Q: The target is the ribonuclease VapC from Cyanophyceae, and the binder is a nanobody. Residue numbers simply count along each chain as shown.
Target sequence: MGYLLDTNIVTAILKDNQVVVERLSAVRLQGKDVFISCITYLETEAGLLAVKATKKLARFQNLCRTDLRVLLLDTMEIVHQAAAISADLRLKGTPIQMADILIAATAISYNLIVVSDDSDMLRVQGLIVENWRR
Starting binder sequence: QVQLVESGGGLVQAGGSLRLSCAASGFTSRINNVWWYRQAPGKEREWVAAIRTSDGSTWYADSVKGRFTISRDNAKNTVYLQMNSLKPEDTAVYYCNVNAYEGDVAVEDYWGQGTQVTVSA

Here is the predicted structure of the unmutated complex.
Amino acid sequence: MGYLLDTNIVTAILKDNQVVVERLSAVRLQGKDVFISCITYLETEAGLLAVKATKKLARFQNLCRTDLRVLLLDTMEIVHQAAAISADLRLKGTPIQMADILIAATAISYNLIVVSDDSDMLRVQGLIVENWRR
Amino acid sequence: QVQLVESGGGLVQAGGSLRLSCAASGFTSRINNVWWYRQAPGKEREWVAAIRTSDGSTWYADSVKGRFTISRDNAKNTVYLQMNSLKPEDTAVYYCNVNAYEGDVAVEDYWGQGTQVTVSA
Repeated sequence: MGYLLDTNIVTAILKDNQVVVERLSAVRLQGKDVFISCITYLETEAGLLAVKATKKLARFQNLCRTDLRVLLLDTMEIVHQAAAISADLRLKGTPIQMADILIAATAISYNLIVVSDDSDMLRVQGLIVENWRR
Repeated sequence: QVQLVESGGGLVQAGGSLRLSCAASGFTSRINNVWWYRQAPGKEREWVAAIRTSDGSTWYADSVKGRFTISRDNAKNTVYLQMNSLKPEDTAVYYCNVNAYEGDVAVEDYWGQGTQVTVSA
């Protein structure tokens, strides 16, 4: 079973949050795959470019070549999952941001555990969520 | 030139032993984590074992725990996988995989060419 990190967790890694960094190292050393969605890649790169954080951007790019793998939105299955999640949460009156829906849909389609400290992820039915910050 | 070279594969009867080597050369940076993976025909690549070379800590997949031992020789820049009590289901191409670091930045992810292990019944 692999993991899919959300954007807040990636940001924590880049800020050297020791709890998150040690958890990433531990799961990688246990042979578990760790992914991010291309949505997280987009959000992280855009944020780093906006503040011209050149060294952090290089570190992020290296991280995506070594300890992380990037998953694309390249199947209709992900799109259908995202649509189902969005509709369900709207009917419940508890919508979440589209970026989070796409991340969750990617995790469901690949049968991955989402790593997030965002309680909004807990609203997604069928999603397994872990919080590596605590 | 950066190279990872696996060796020590071969044909062995069930219950036998083999010792695989992963020799690293040409690296200008510190090697920290070393993984062994294996891939049987028609199957996805499977993690087998890992070692952190800085402190010697080791990890094993459940399927090999107690039978396989990963170890290192930092002087030779070589990692070993001792495989005992081999089973036919251990038949696969075995690969080593390393991360290389410059200071505290992981810069490269390297794979060897693989070595074939065949375990006959």
The shifts in binding discussed here are a computational model's predictions, as are the structures; none has been observed in an experiment. Start with N99Q, in CDR3. In the starting template, N99 hydrogen-bonds to the target's D67. Does the edit strengthen the binder's predicted hold on the target?

A: Yes, binding is predicted to strengthen, and N99Q joins the template. Q99 keeps the hydrogen bond to D67, while the binder's D109 loses its contact with T66. Glutamine carries the same amide on a longer side chain, and that extra reach may help, though the contacts alone don't account for the gain.

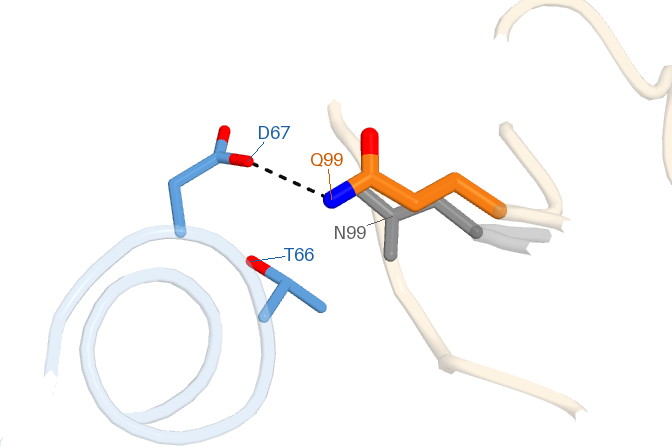
Close-up of N99Q, with the old side chain in gray, the new one in orange and the target's T66 and D67 in blue. Here and below, any dashes link polar atoms that lie close in one sampled model; the text follows the consensus of the predictions, so the two can differ.

Q: Next, a double edit in CDR2: I51F with R52H. I51 only grazes the target's L29, whereas R52 lies against it. Does this variant lose or gain affinity relative to the template?

A: It is predicted to lose a great deal, so the template stays as it was. The model can't place this variant reliably, so there are no new contacts to read. Histidine is shorter than arginine and mostly uncharged, which may matter, but the pair can't be split into separate effects.

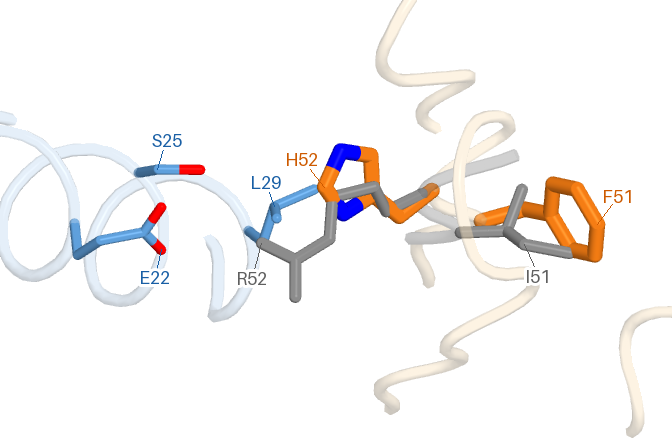
Close-up of I51F and R52H, the variant laid onto the earlier design's pose, with the target's E22, S25 and L29.

Q: Y101R swaps an aromatic for a positive charge in CDR3, at a position with no lasting contact to the target. Does it raise, lower or preserve binding?

A: It preserves it, by the model's estimate, and the template keeps Y101. R101 makes no lasting contact either, though D109 regains its touch on T66. A side chain that doesn't reach the target probably has little direct say in binding.

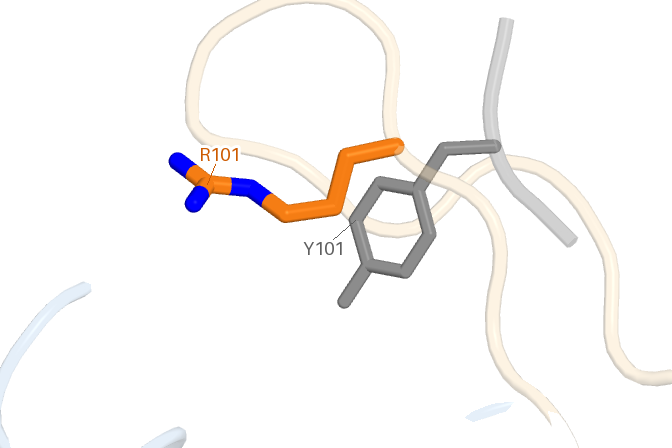
Close-up of Y101R, where no target residue is close enough to be drawn.

Q: Now Y101R returns together with D109T, also in CDR3. Y101 still touches nothing steadily, and D109 just brushes the target's R65 and T66. What happens to binding when the binder carries both?

A: Binding probably improves, and by a large margin in the prediction; both edits enter the template. T109 packs against T66 and D67, hydrogen-bonds to D67, and forms a backbone hydrogen bond to N62. The whole pose shifts: W35 now reaches L29, Y37 hydrogen-bonds to R28, and E44 pairs with R69, while Q99 gives up D67 and A106 gives up T66. Since Y101R alone left binding level, D109T likely matters most, perhaps because it removes a negative charge near the acidic D67. A joint effect remains possible.

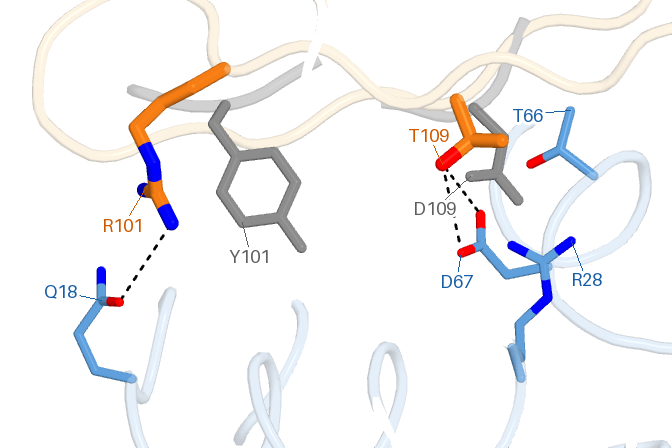
Close-up of Y101R and D109T, the old binder laid onto the new pose, with the target's Q18, R28, T66 and D67.

Q: Round five pairs R52D in CDR2 with Y110T in CDR3. R52 packs against L29, and Y110 lightly touches T66. What is the effect on binding?

A: Negative, and strongly so in the prediction; the template is unchanged. D52 still rests on L29, T110 has no lasting contact, and T109 loses its packing against D67. Reversing the charge at position 52 may be costly, but Y110T came along with it, so the blame can't be assigned.

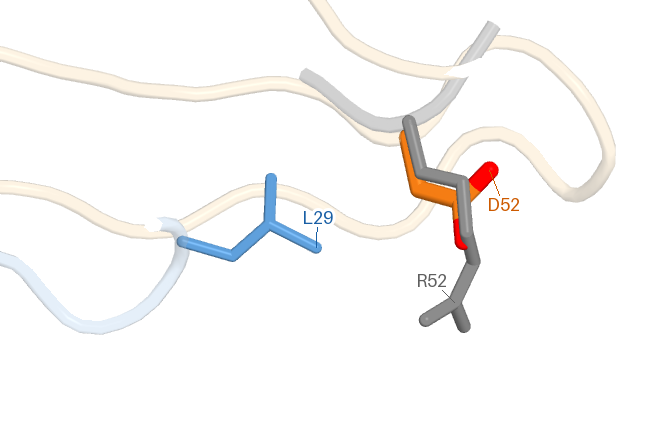
Close-up of R52D, with the target's L29.

Q: N33 sits in CDR1 and packs against L29. Does N33T strengthen the binding?

A: No, binding is predicted to get much weaker, and N33 stays. No dependable pose emerges, so the contacts can't say why. Threonine lacks asparagine's amide, which may be part of what this spot needs.

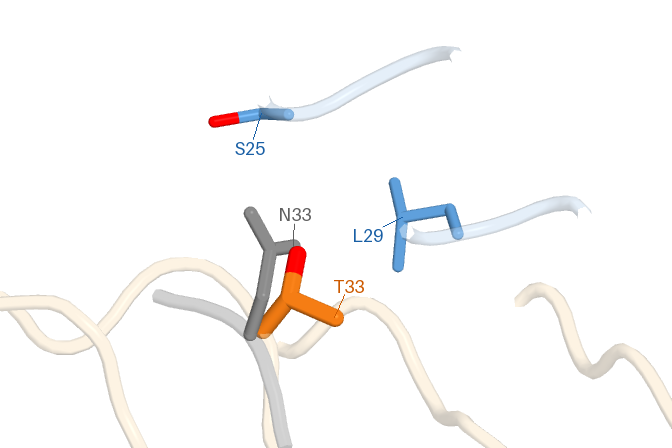
Close-up of N33T, the variant laid onto the earlier design's pose, with the target's S25 and L29.

Q: R52Q tests position 52 by itself, again starting from an arginine that packs on L29. Does the variant lose or gain affinity relative to the template?

A: It loses affinity, heavily, according to the model, so R52 is kept. Q52 still packs on L29, which means that contact isn't the whole story. Like the histidine and aspartate edits, glutamine gives up arginine's full positive charge, and that is a plausible common thread.

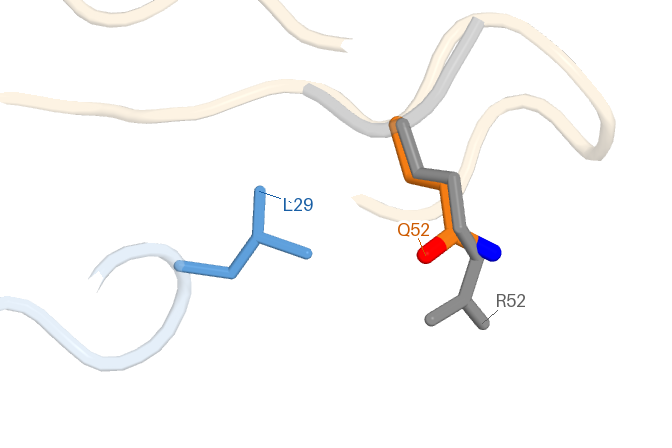
Close-up of R52Q, with the target's L29.

Q: Since the pose shifted, Q99 hydrogen-bonds to the target's S25. Does Q99E raise, lower or preserve binding?

A: It lowers it, the model predicts, and Q99 remains. E99 forms a salt bridge with R28 but also brings its negative charge close to D67, a likely source of repulsion. The pose moves again: W47 gains contacts with L29 and R52 pairs with E22, but Y37 and N97 lose their hydrogen bonds to R28, and E44 loses R69.

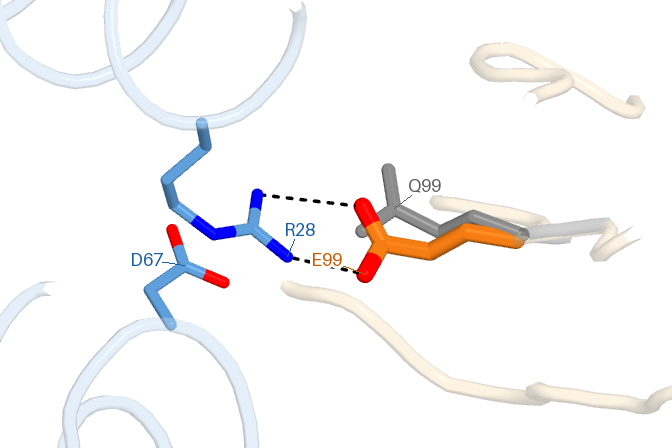
Close-up of Q99E, the old binder laid onto the new pose, with the target's R28 and D67.

Q: The next round combines N97I and A106Y in CDR3. N97 hydrogen-bonds to R28 and to the backbone of T66; A106 makes only slight contact with D16 and R59. What happens to binding when the binder carries both?

A: Binding probably deteriorates, and badly, in the model's view; neither edit is kept. Y106 does pack on D16 and R59, but I97 has no lasting contact, and W111 loses its hydrogen bond to the backbone of R65. Isoleucine's side chain can't hydrogen-bond, a likely cost, though the two edits weren't tested apart.

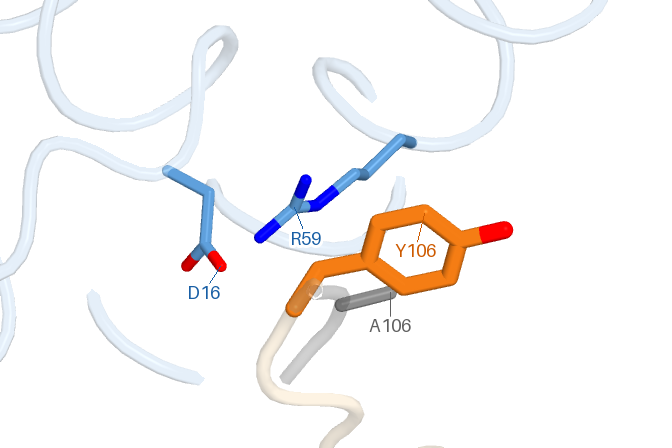
Close-up of A106Y, with the target's D16 and R59.

Q: V107, also in CDR3, packs on the target's V21. What does V107F do to binding?

A: Positive: the prediction is a clear improvement, and F107 enters the template. It packs on I13, V21 and L63 and adds a backbone hydrogen bond to R59. Nearby, V105 now packs on R59 and A106 on D16. The larger aromatic ring probably covers more of this greasy patch than valine could.

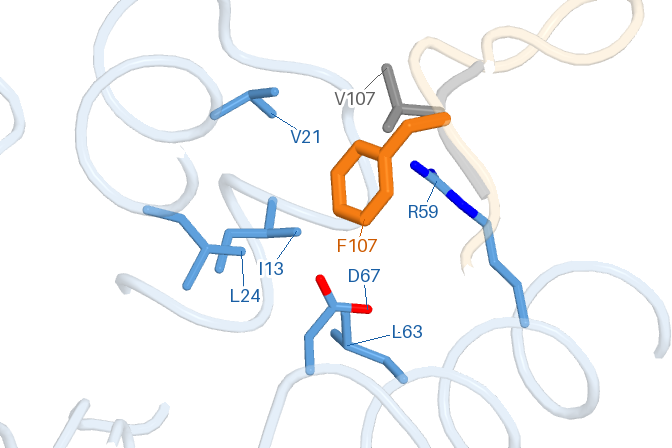
Close-up of V107F, with the target's I13, V21, L24, R59, L63 and D67.

Q: Keep to that position: F107R would replace the ring that lies on I13, V21 and L63 with a charged chain. Does it strengthen binding?

A: No, binding is predicted to weaken, and F107 stays. R107 finds a salt bridge with E22 but loses the packing and its backbone hydrogen bond to R59, and A106 loses its backbone hydrogen bond to D16. One charge pair seemingly doesn't repay the lost greasy contact.

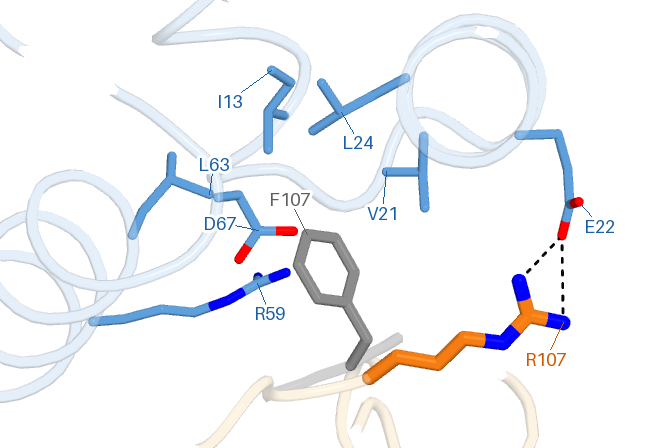
Close-up of F107R, with the target's I13, V21, E22, L24, R59, L63 and D67.

Q: N33Q and Q99E come together next. N33 packs on L29, and Q99 hydrogen-bonds to S25. Does the pair lose or gain affinity relative to the template?

A: It is predicted to lose a lot, and the template holds. Neither new residue can be placed with confidence. Q99E was unfavorable alone in an earlier template, probably through its charge near D67; what N33Q adds can't be separated out.

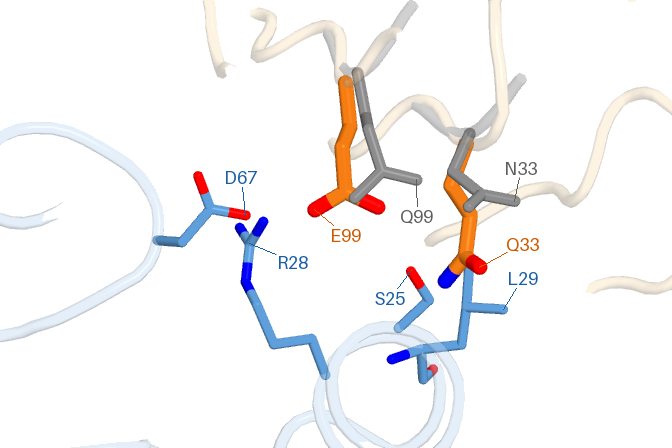
Close-up of N33Q and Q99E, the variant laid onto the earlier design's pose, with the target's S25, R28, L29 and D67.

Q: N33S puts a smaller polar residue where N33 meets L29. Does it raise, lower or preserve binding?

A: It lowers it sharply in the prediction, so N33 is retained. Again the pose is unreliable and no contacts explain the loss. Serine, like threonine, lacks the amide, which fits the idea that asparagine's particular shape and polarity matter here.

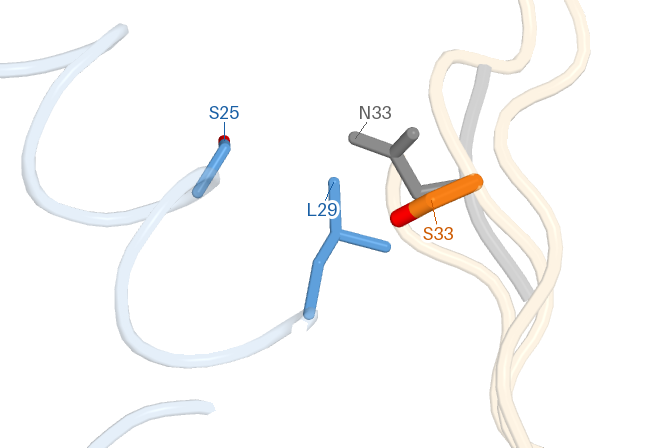
Close-up of N33S, the variant laid onto the earlier design's pose, with the target's S25 and L29.

Q: W35, in CDR1, packs on R28 and L29, and its side chain hydrogen-bonds to the backbone of R28. What happens to binding with W35V?

A: Binding probably deteriorates, the model indicates, and W35 stays. V35 touches only R28. N33 and N97 gain backbone hydrogen bonds to R28, and F107 reaches L24, but Y37 loses its hydrogen bond to R28 and E108 its salt bridge with R59. Valine is smaller and its side chain can't hydrogen-bond, which likely explains part of the loss.

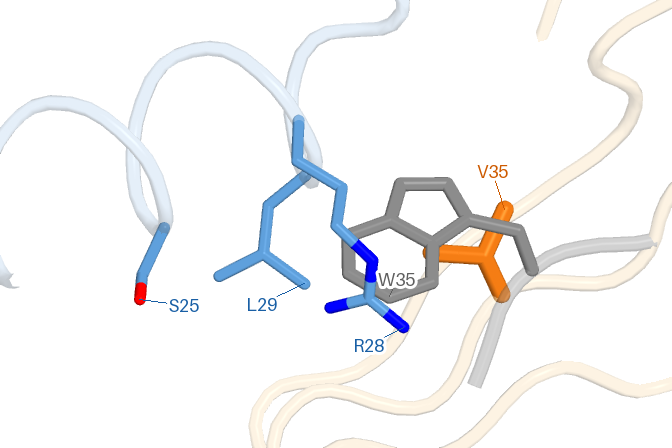
Close-up of W35V, with the target's S25, R28 and L29.

Q: D104, in CDR3, comes only faintly near the target's D16. What is the effect of D104E?

A: Negative, as predicted, and D104 is kept. E104 has no lasting contact; A106 loses its backbone hydrogen bond to D16, and F107 its packing on L63. The charge is unchanged, so the longer side chain may be disturbing the loop, but the contacts don't settle it.

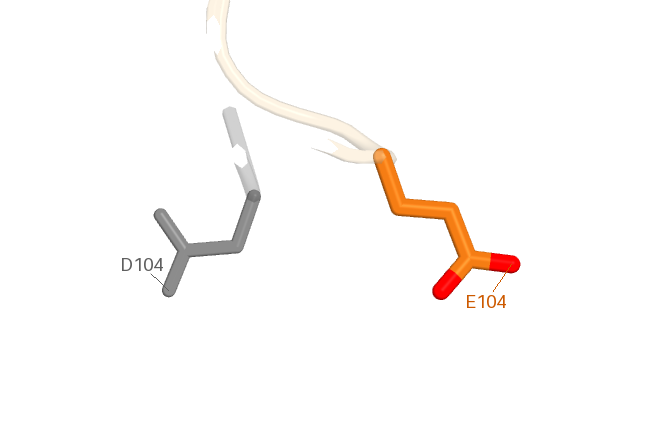
Close-up of D104E, the old binder laid onto the new pose, where no target residue is close enough to be drawn.

Q: One more aromatic at position 107: F107W, replacing the ring that packs on I13, V21 and L63. Does it strengthen binding?

A: No, binding is predicted to weaken, and F107 stays. W107 keeps V21 and the backbone hydrogen bond to R59 but loses I13 and L63. A106 also loses its backbone hydrogen bond to D16, and E108 its salt bridge with R59. Tryptophan is probably too bulky to settle in as phenylalanine does.

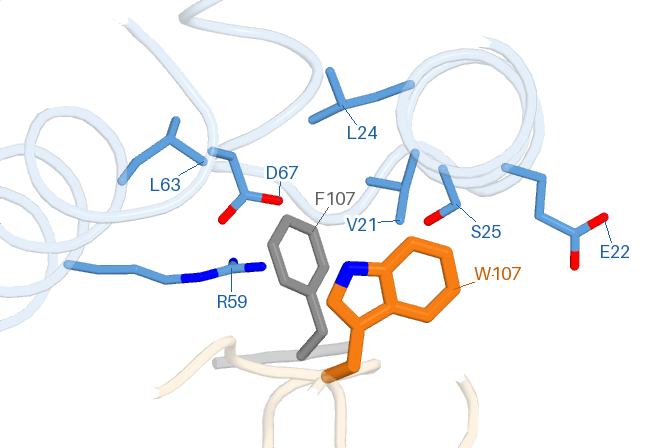
Close-up of F107W, with the target's V21, E22, L24, S25, R59, L63 and D67.

Q: Which design finishes as the overall best?

A: The template carrying N99Q, Y101R, V107F and D109T, predicted to bind far more strongly than the starting binder.
Final binder sequence: QVQLVESGGGLVQAGGSLRLSCAASGFTSRINNVWWYRQAPGKEREWVAAIRTSDGSTWYADSVKGRFTISRDNAKNTVYLQMNSLKPEDTAVYYCNVQAREGDVAFETYWGQGTQVTVSA

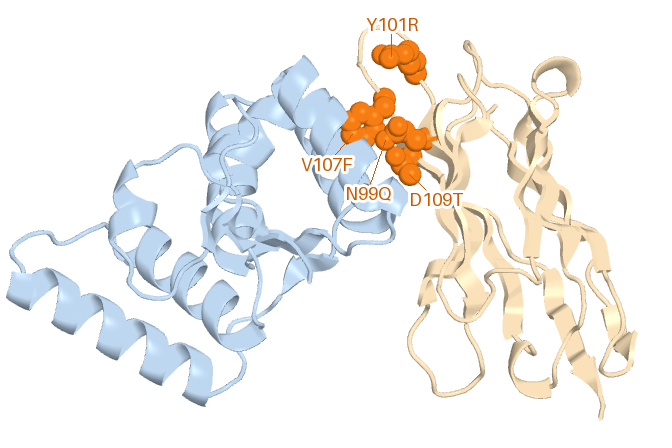
The whole final complex, with the target in pale blue, the binder in pale orange and the side chains that differ from the start as orange spheres.

Q: So what does this target want from a binder?

A: The predictions favor a snug, mostly uncharged fit around L29 and R28, with a greasy anchor beside it. N33 and R52 both meet L29, and every replacement tried at either, alone or paired, is predicted to be far worse; keep the asparagine and the arginine. At 35, a large aromatic that can also hydrogen-bond to the backbone of R28 looks better than valine. At 107, the patch of I13, V21 and L63 favors phenylalanine: valine covers less, tryptophan fits less well, and arginine gives up the packing. Near D67, favor neutral polar side chains, glutamine at 99 and threonine at 109, and avoid acids; the case at 109 rests on a paired edit. N97's hydrogen bonds look worth keeping, though its only test was also paired. Position 101 seems tolerant, while 104, despite barely reaching the target, still prefers aspartate to glutamate. Finally, a new contact isn't a gain in itself: several edits made a salt bridge or kept their packing and were still predicted to bind less well.